# Side-chain substitutions in a nanobody modelled against capsule synthesis protein PGA_cap

## The starting interface

The starting design was a 124-residue nanobody (VHH) that sat against capsule synthesis protein PGA_cap, from Pseudomonadota, mainly through CDR2 and CDR3. No experimental measurements were used; structures and binding effects alike were computational predictions.

Target sequence (possibly a single domain): MSSSGVPLDWAAGDGSPGVNVLADLSSAAVSAIAADVGRGREPGELALVSLHWGGNWGYAIPDAHRAFAHRLIDEAGVDLVWGHSSHHPLGIEVYRGRLILYGCGDLINDYEGITGHEAFRDDLALLYFPTLRPADGRLERLVMVPLQRRHFRLERAPRDEAEWLCRMLNREGRPLGTRVRQDGPDRLVLEWQAEH

Starting nanobody: QVQLVESGGGSVQAGGSLRLSCAASGSISSIELMAWFRQAPGKGREGVAVIAQVAIYADAVKGRFTISQDNAKNTLYLQMNSLKPEDTAMYYCAAVLNVIVLLFNKLERNVNYWGQGTQVTVSS

The two are predicted to dock like this:
Amino acid sequence: MSSSGVPLDWAAGDGSPGVNVLADLSSAAVSAIAADVGRGREPGELALVSLHWGGNWGYAIPDAHRAFAHRLIDEAGVDLVWGHSSHHPLGIEVYRGRLILYGCGDLINDYEGITGHEAFRDDLALLYFPTLRPADGRLERLVMVPLQRRHFRLERAPRDEAEWLCRMLNREGRPLGTRVRQDGPDRLVLEWQAEH
Amino acid sequence: QVQLVESGGGSVQAGGSLRLSCAASGSISSIELMAWFRQAPGKGREGVAVIAQVAIYADAVKGRFTISQDNAKNTLYLQMNSLKPEDTAMYYCAAVLNVIVLLFNKLERNVNYWGQGTQVTVSS
Repeated sequence: MSSSGVPLDWAAGDGSPGVNVLADLSSAAVSAIAADVGRGREPGELALVSLHWGGNWGYAIPDAHRAFAHRLIDEAGVDLVWGHSSHHPLGIEVYRGRLILYGCGDLINDYEGITGHEAFRDDLALLYFPTLRPADGRLERLVMVPLQRRHFRLERAPRDEAEWLCRMLNREGRPLGTRVRQDGPDRLVLEWQAEH
Repeated sequence: QVQLVESGGGSVQAGGSLRLSCAASGSISSIELMAWFRQAPGKGREGVAVIAQVAIYADAVKGRFTISQDNAKNTLYLQMNSLKPEDTAMYYCAAVLNVIVLLFNKLERNVNYWGQGTQVTVSS
């Protein structure tokens, strides 16, 4: 609705609520983010972008979303992109050494489970722990902690549910060039081909 | 309106552990991310860790500190292990309502609400 307060996920240039990116992941949006990054950035500082994009359900990642994330990294100096809107985690990409989380799922849920989409397992979530190199923002490691929402609480997910998440991330990560290894009963670790 | 109240600070010898808590109340559904900051004597306030779906740490604390939250209790935690004298500082809880672009070393500019702080002192 209103450009300044409805329903925007980010705003360029002033720290206000964000810009709605519904239909237009445009060069203007990239330029606005680049300007905001450049206004405050000193050499070696990490720039992170949080985007509300895409649908609530489904694993498909639109080509436009991939292109936009790549442009943020290539043109705006962004070191990490994490996306919202999906009620479940999506595939993970490491592009030119930078982490892109296309959808992170929900940690905060103002409602009981949503019916009709049980195959996506919105009761499962991940908390993401990237380690970024301070000098240049390249991803050194990503550890993920599987969680399960039970009775309005997030708890560590049982081993079987962590294994389900691991399989899902491997399935969705394959076209993106990533794999996920389970490291013990409750930790997942990202693997990818390092680039220079 | 968001209110943040820290607890759990205190004195500990190097190598020890402390767990800080930050209770959030008020209009907490509007919070996009939460963070811990610290300010050592004579120094500026610096970010220590930030958490949303993604958790990011300052280099000085990576591997030693863990940020977490319990959404059912509206409480943010900082588990501090292997403490060093240079971790001595006033520690602040912070909440950010909205952000798209975050420069970690300048996260303070995005903070909308601060706690009162809790002192952590690490002796040799």

Numbering is sequential along each chain and follows no antibody scheme. Binder residues 100, 102 and 104 in CDR3 paired through backbone hydrogen bonds with target Ser50, Leu48 and Leu46, while CDR2 paired with target Tyr128 and packed around Trp82, Phe129 and Pro130.

All substitutions were in the binder, and the residues listed as their contacts belong to the target. Each trial was built on and compared with the template, the best design up to that point, which changed only where stated.

## Backbone pairing and the flanking side chains

Trial 1 made Ala55→Pro/Ile100→Tyr. Ala55 had paired with Tyr128 and packed against Phe129, and Ile100 had paired with Ser50. The substitutions greatly reduced predicted affinity. Tyr100 reached Leu22, Ile33 and Asp36, but the binder shifted and the pairing with Tyr128 was lost at position 55. Proline lacks an amide hydrogen, which probably explains that loss.

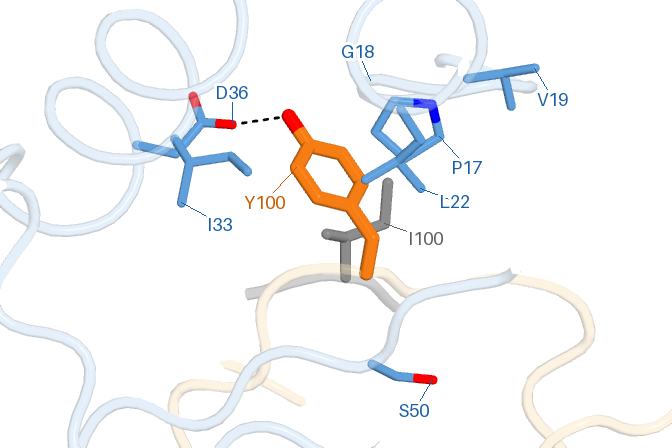
Ile100→Tyr near target Leu22, Ile33, Asp36 and Ser50, with the old side chain gray, the new one orange and target residues blue. Dashes in these pictures mark polar contacts in a single prediction; the text goes by what most predictions agree on, which may be fewer bonds.

Trial 2 made Ile51→Val/Leu102→Ala. Ile51 had grazed Leu127, while Leu102 had both paired with and packed against Leu48. Predicted affinity decreased relative to the template. Ala102 kept the backbone bond but lost the packing, suggesting that a methyl group covered Leu48 too poorly.

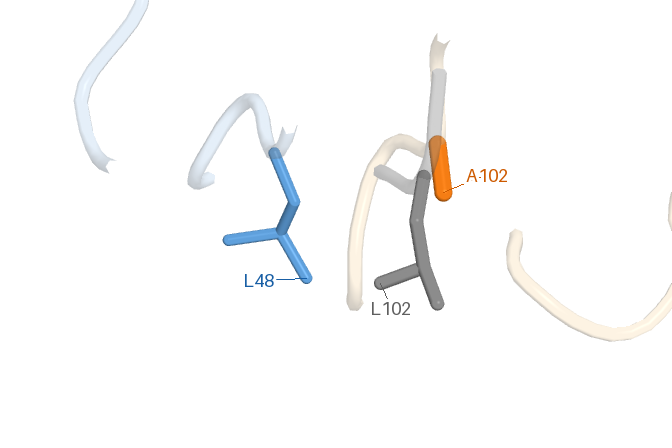
Leu102→Ala beside target Leu48.

Trial 3 made Glu32→Gln/Ile100→Arg/Leu102→Asp/Leu103→Ser. Glu32 had brushed His52, Ile100 and Leu102 had paired with Ser50 and Leu48, and Leu103 had rested on Gly40, Arg41 and Ala47. With these changes, the binder was predicted to hold the target far less firmly. No reliable binding mode emerged, plausibly because charged and polar groups had replaced hydrophobic ones along the paired segment.

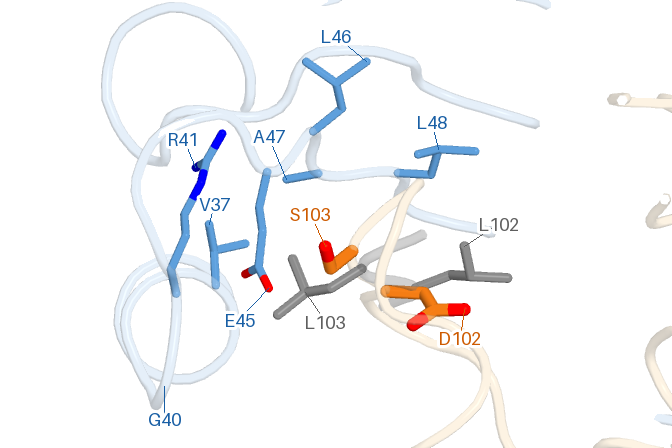
Leu103→Ser/Leu102→Asp with target Gly40, Arg41, Ala47 and Leu48.

Trial 4 made Asn98→Gly/Val101→Ile/Leu102→Ala/Leu103→Val. Asn98 had lacked a stable contact, Val101 had touched Ile33, Asp36 and Val37, Leu102 had covered Leu48, and Leu103 had met Gly40, Arg41 and Ala47. The prediction classed this variant as affinity-reducing. Ile101 reached Trp10, but Val103 traded Gly40 and Ala47 for Glu45, and Ala102 again gave up its packing. The shorter side chains may have cost more than Ile101 added.

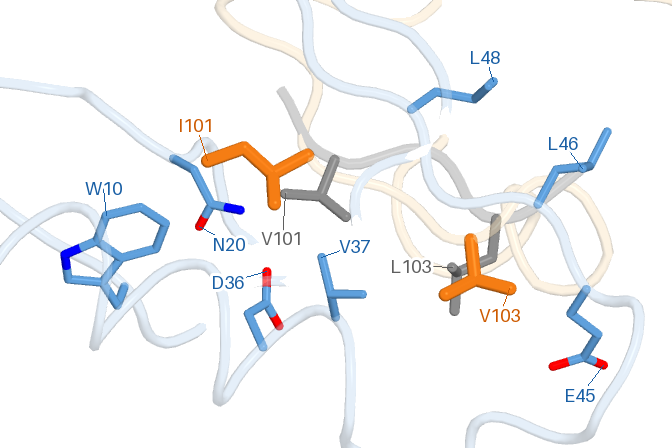
Val101→Ile/Leu103→Val with target Trp10, Asp36, Val37 and Glu45.

Trial 5 made Ile100→Pro/Phe104→Leu, at residues that had paired with Ser50 and Leu46. When these were introduced, predicted affinity fell. Pro100 retained its bond, whereas Leu104 exchanged pairing for packing on Leu46, and binder Lys106 lost its salt bridge to Glu45. This end of CDR3 appeared to have loosened.

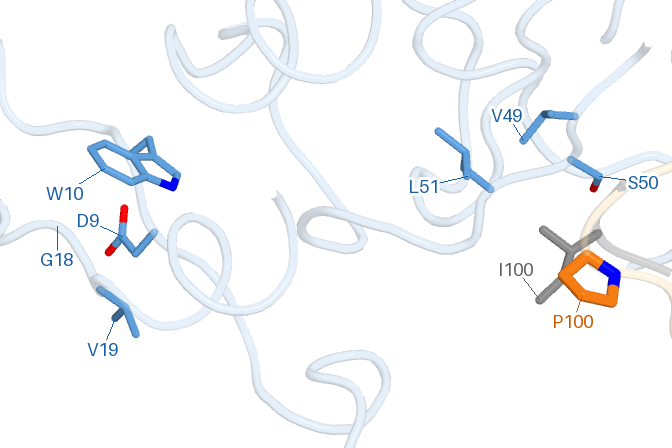
Ile100→Pro beside target Val49, Ser50 and Leu51.

## CDR2 and CDR3 across the two target surfaces

Trial 6 made Gln53→Met/Ile56→Thr/Val99→Lys/Leu102→Val. Gln53 had hydrogen-bonded to His84, Gly105 and Tyr128 and packed against Cys104 and Leu107. Ile56 had touched Pro130, Val99 had grazed Ser50, and Leu102 had covered Leu48. As a result of the changes, much predicted affinity was lost. The complex could not be modelled reliably; a lysine charge near the paired strand was one possible cause.

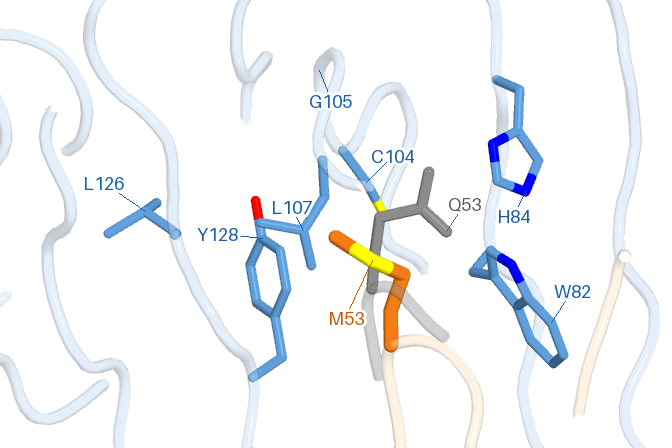
Gln53→Met among target His84, Cys104, Leu107 and Tyr128.

Trial 7 made Asp59→Ala/Asn98→Gly/Ile100→Phe/Arg109→Asn. Asp59 had touched Pro134, Asn98 had made no lasting contact, Ile100 had paired with Ser50, and Arg109 had brushed Asp36 and Gly40. The substitutions sharply reduced predicted affinity. Phe100 kept the pairing but added no packing, while the Pro134 contact and binder Lys106's salt bridge to Glu45 disappeared. These modest changes did not fully explain the size of the loss.

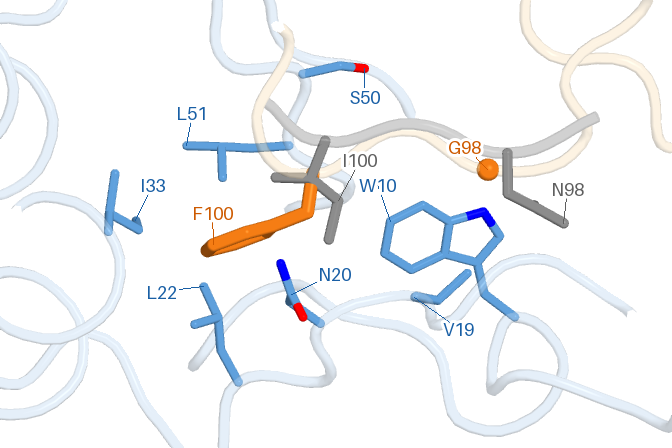
Ile100→Phe/Asn98→Gly near target Val19, Ile33 and Ser50.

Trial 8 made Ala52→Val/Phe104→Tyr. Ala52 had lightly touched Trp82, Leu107 and Leu127, and Phe104 had paired with Leu46. Predicted affinity decreased greatly relative to the template. No dependable placement was found. A branched side chain may have been too bulky at position 52, although the tyrosine could also have contributed.

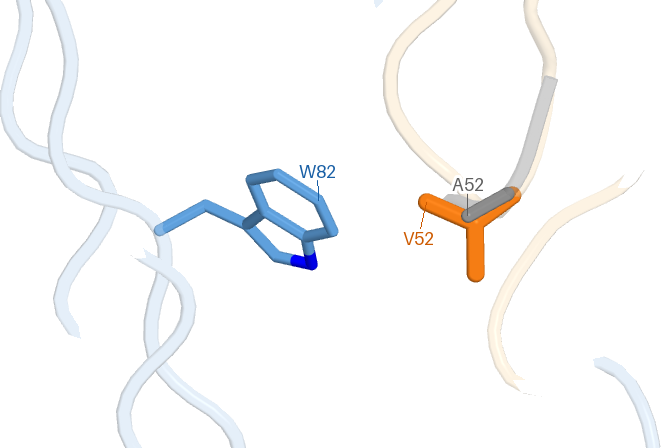
Ala52→Val beside target Trp82.

Trial 9 made Ile56→Val/Tyr57→Trp/Leu102→Glu/Leu103→Ile. The old residues had packed against Pro130, Phe129, Leu48 and the Gly40/Arg41/Ala47 patch, respectively. With these changes, the binder was predicted to hold the target much less firmly. Its position became uncertain, as it had with Asp102, consistent with a carboxylate being ill-suited to hydrophobic Leu48.

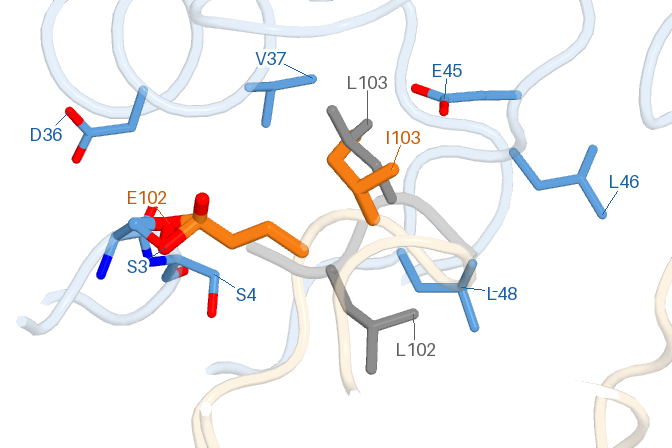
Leu103→Ile/Leu102→Glu with target Val37, Glu45, Leu46 and Leu48.

Trial 10 made Val54→Asn/Tyr57→Arg. Val54 had packed against Trp82 and Pro130, and Tyr57 against Phe129. The prediction classed the pair as strongly affinity-reducing. No convincing complex formed, probably because these nonpolar rings offered little to repay the removal of water from an amide or a charge.

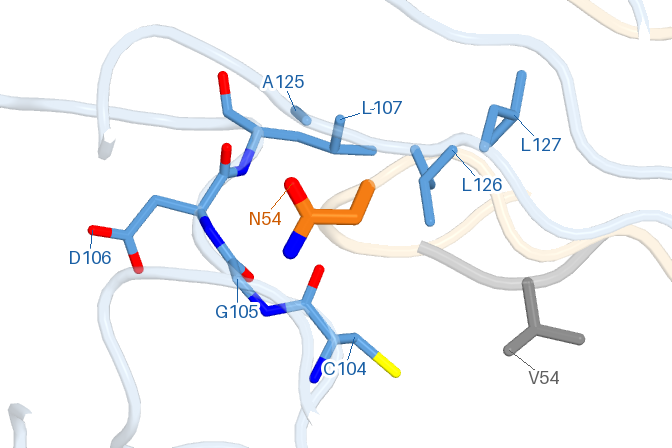
Val54→Asn near target Cys104, Leu107 and Leu127, with the variant laid onto the earlier design's pose.

Trial 11 made Gln53→Ala/Asn98→Ser. Gln53 had bonded to His84, Gly105 and Tyr128 and touched Cys104 and Leu107; Asn98 had no stable partner. When these were introduced, predicted affinity rose, and the variant became the template. Ala53 kept the Tyr128 pairing and packed against Cys104 and Tyr128, while Ser98 met Val19. The smaller residues may have allowed a closer fit that outweighed the lost hydrogen bonds.

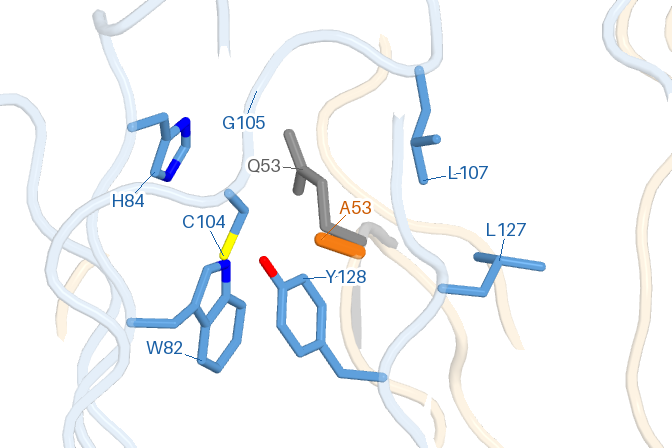
Gln53→Ala among target His84, Cys104, Leu107 and Tyr128.

## CDR3 along the target helix and strand

Trial 12 made Leu103→Ile/Phe104→Trp. In the new template, Leu103 had touched Gly40 and Ala47, and Phe104 had only grazed Leu46. As a result of the pair, predicted affinity was gained, and both were carried forward. Ile103 also reached Val37, Arg41 and Glu45, and Trp104 restored the pairing with Leu46. Fuller packing between helix and strand probably helped, and Ile103 now seemed an unlikely cause of the loss in trial 9.

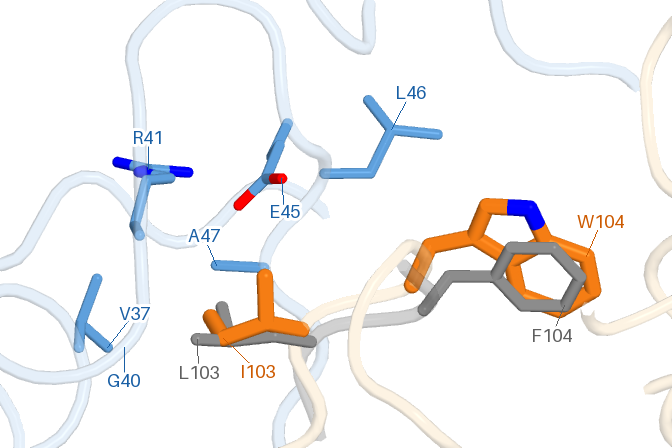
Leu103→Ile/Phe104→Trp with target Val37, Gly40, Arg41, Leu46 and Ala47.

Trial 13 made Ala52→Gly/Val96→Ile/Ile100→Thr/Leu102→Ile. Ala52 had brushed Leu107 and Leu127, and Val96 had no steady contact. Besides their backbone pairing, Ile100 had touched Val19 and Asn20, and Leu102 had touched Leu48 and Trp82. The substitutions enhanced predicted affinity and entered the template. Thr100 packed against Ile33, Ile102 still covered Leu48, and both stayed paired. The contacts did not clearly explain the gain, though β-branching at 102 may have favored the extended backbone.

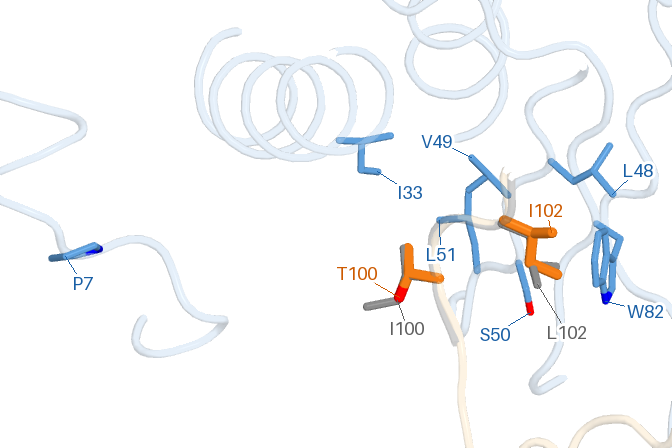
Ile100→Thr/Leu102→Ile with target Ile33, Leu48, Ser50 and Trp82.

Trial 14 made Glu32→Phe/Leu33→Tyr/Thr100→Ile/Val101→Ser. Glu32 had hydrogen-bonded to Ser50 and His84, Leu33 had touched Trp82, Thr100 had met target Ile33, and Val101 had packed against Asp36 and Val37. Predicted affinity decreased sharply relative to the template. Tyr33 bonded to Ser50 and Trp82, and Ser101 to Asp36. These bonds apparently did not replace the glutamate's bonds and the lost packing against the helix.

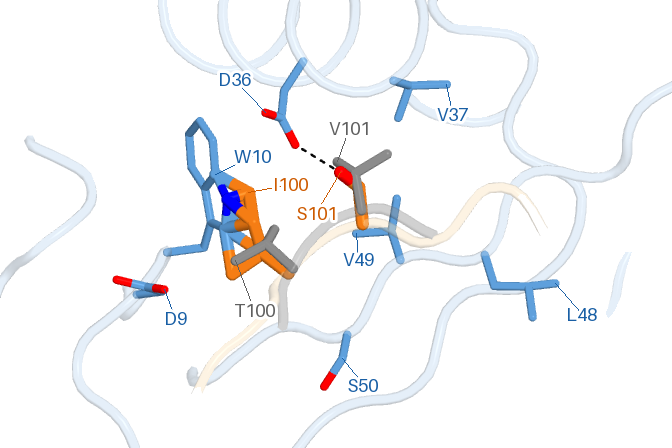
Thr100→Ile/Val101→Ser with target Trp10, Asp36, Val37 and Ser50.

Trial 15 made Ile56→Trp/Thr100→Tyr/Ile102→Thr/Trp104→Val. Ile56 had grazed Leu48, Leu80 and Pro130, and the others had paired with Ser50, Leu48 and Leu46. With these changes, the binder was predicted to hold the target far less firmly. The pairing survived and Tyr100 packed against Asn20, Leu22 and Ile33, but outlying contacts with Pro134, Glu45 and Gly40 were lost. The added bulk may have disturbed the fit.

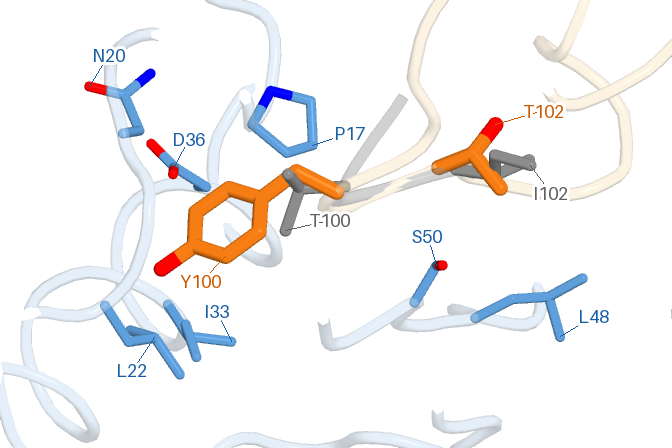
Thr100→Tyr/Ile102→Thr with target Asn20, Leu22, Ile33 and Leu48.

## The central pocket and the interface rim

Trial 16 made Ala53→Ile/Ile56→Met/Ile102→Val/Trp104→Met. Ala53 had touched Cys104 and paired with Tyr128, Ile56 had made only glancing contacts, Ile102 had covered Leu48, and Trp104 had paired with Leu46. The prediction classed this variant as strongly affinity-reducing. Ile53, Met56 and Met104 all added packing, but Val102 no longer packed against Leu48, and binder Lys106 lost its bond to Gly40. Those losses may have dominated.

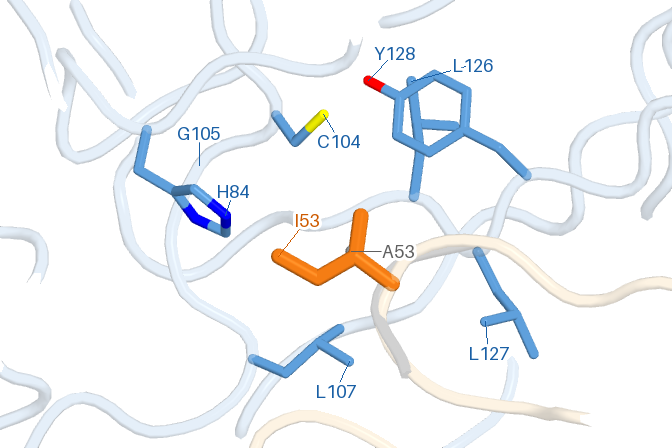
Ala53→Ile among target Cys104, Leu107 and Tyr128.

Trial 17 made Glu32→Leu/Arg109→Tyr. Glu32 had bonded to Ser50 and His84, and Arg109 had brushed Gly40. When these were introduced, predicted affinity fell. Leu32 merely packed against His84, Tyr109 found no stable partner, and the binder shifted. As with Phe32, a nonpolar group probably left the target's hydroxyl and imidazole less well satisfied.

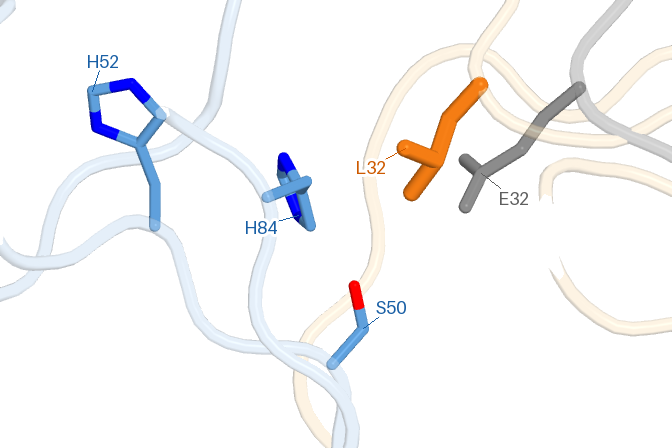
Glu32→Leu beside target Ser50, His52 and His84.

Trial 18 made Gly52→Leu/Ile103→Glu/Asn105→Lys/Lys106→Arg. Gly52 had grazed Leu107 and Leu127, Ile103 had filled the Val37/Gly40/Ala47 patch, Asn105 had touched Glu45, and Lys106 had bonded to Gly40 and Glu45. As a result of the changes, much predicted affinity was lost. Lys105 and Arg106 formed salt bridges with Glu42 and Asp36, but Glu103 lay near Glu45 and Arg106 near Arg39. These like charges, with Leu52 pressing on Trp82 and Ile108, may have shifted the binder and broken the Leu46 pairing.

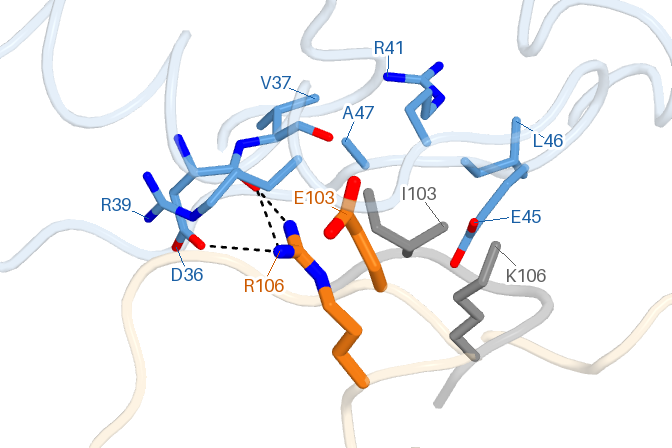
Ile103→Glu/Lys106→Arg with target Asp36, Arg39, Glu45 and Ala47.

## The final interface

The best design was that of trial 13, carrying Ala52→Gly/Gln53→Ala/Val96→Ile/Asn98→Ser/Ile100→Thr/Leu102→Ile/Leu103→Ile/Phe104→Trp. Its interface was modelled with confidence, and its predicted affinity was far above that of the starting design.

Final nanobody: QVQLVESGGGSVQAGGSLRLSCAASGSISSIELMAWFRQAPGKGREGVAVIGAVAIYADAVKGRFTISQDNAKNTLYLQMNSLKPEDTAMYYCAAILSVTVIIWNKLERNVNYWGQGTQVTVSS

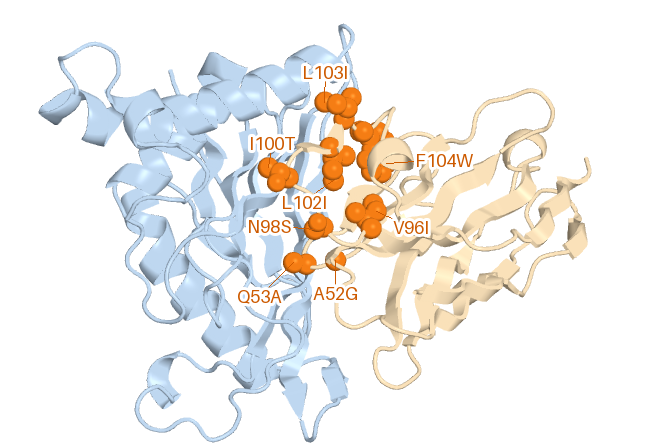
The final complex, with the target pale blue, the binder pale orange and side chains differing from the start as orange spheres.

## What the predictions favored

Because substitutions were always combined, single-position preferences remained inferences. The predictions favored a CDR3 paired with target Ser50, Leu48 and Leu46, carrying compact Thr100, Val101 against the helix, Ile102 long enough to cover Leu48, Ile103 between helix and strand, and Trp104. Binder Lys106 anchored the end at target Gly40 and Glu45.

In CDR2, they favored small residues at 52 and 53, backbone pairing from 53 and 55 to target Tyr128, and Val54 and Tyr57 against the target's Trp82, Pro130 and Phe129. In CDR1, Glu32 supplied hydrogen bonds to target Ser50 and His84.

They disfavored variants with proline at 55, bulk at 52, aromatic rings at 100, short or acidic side chains at 102 and 103, or nonpolar residues at 32. Added contacts generally did not compensate when backbone pairing or existing hydrophobic packing was lost.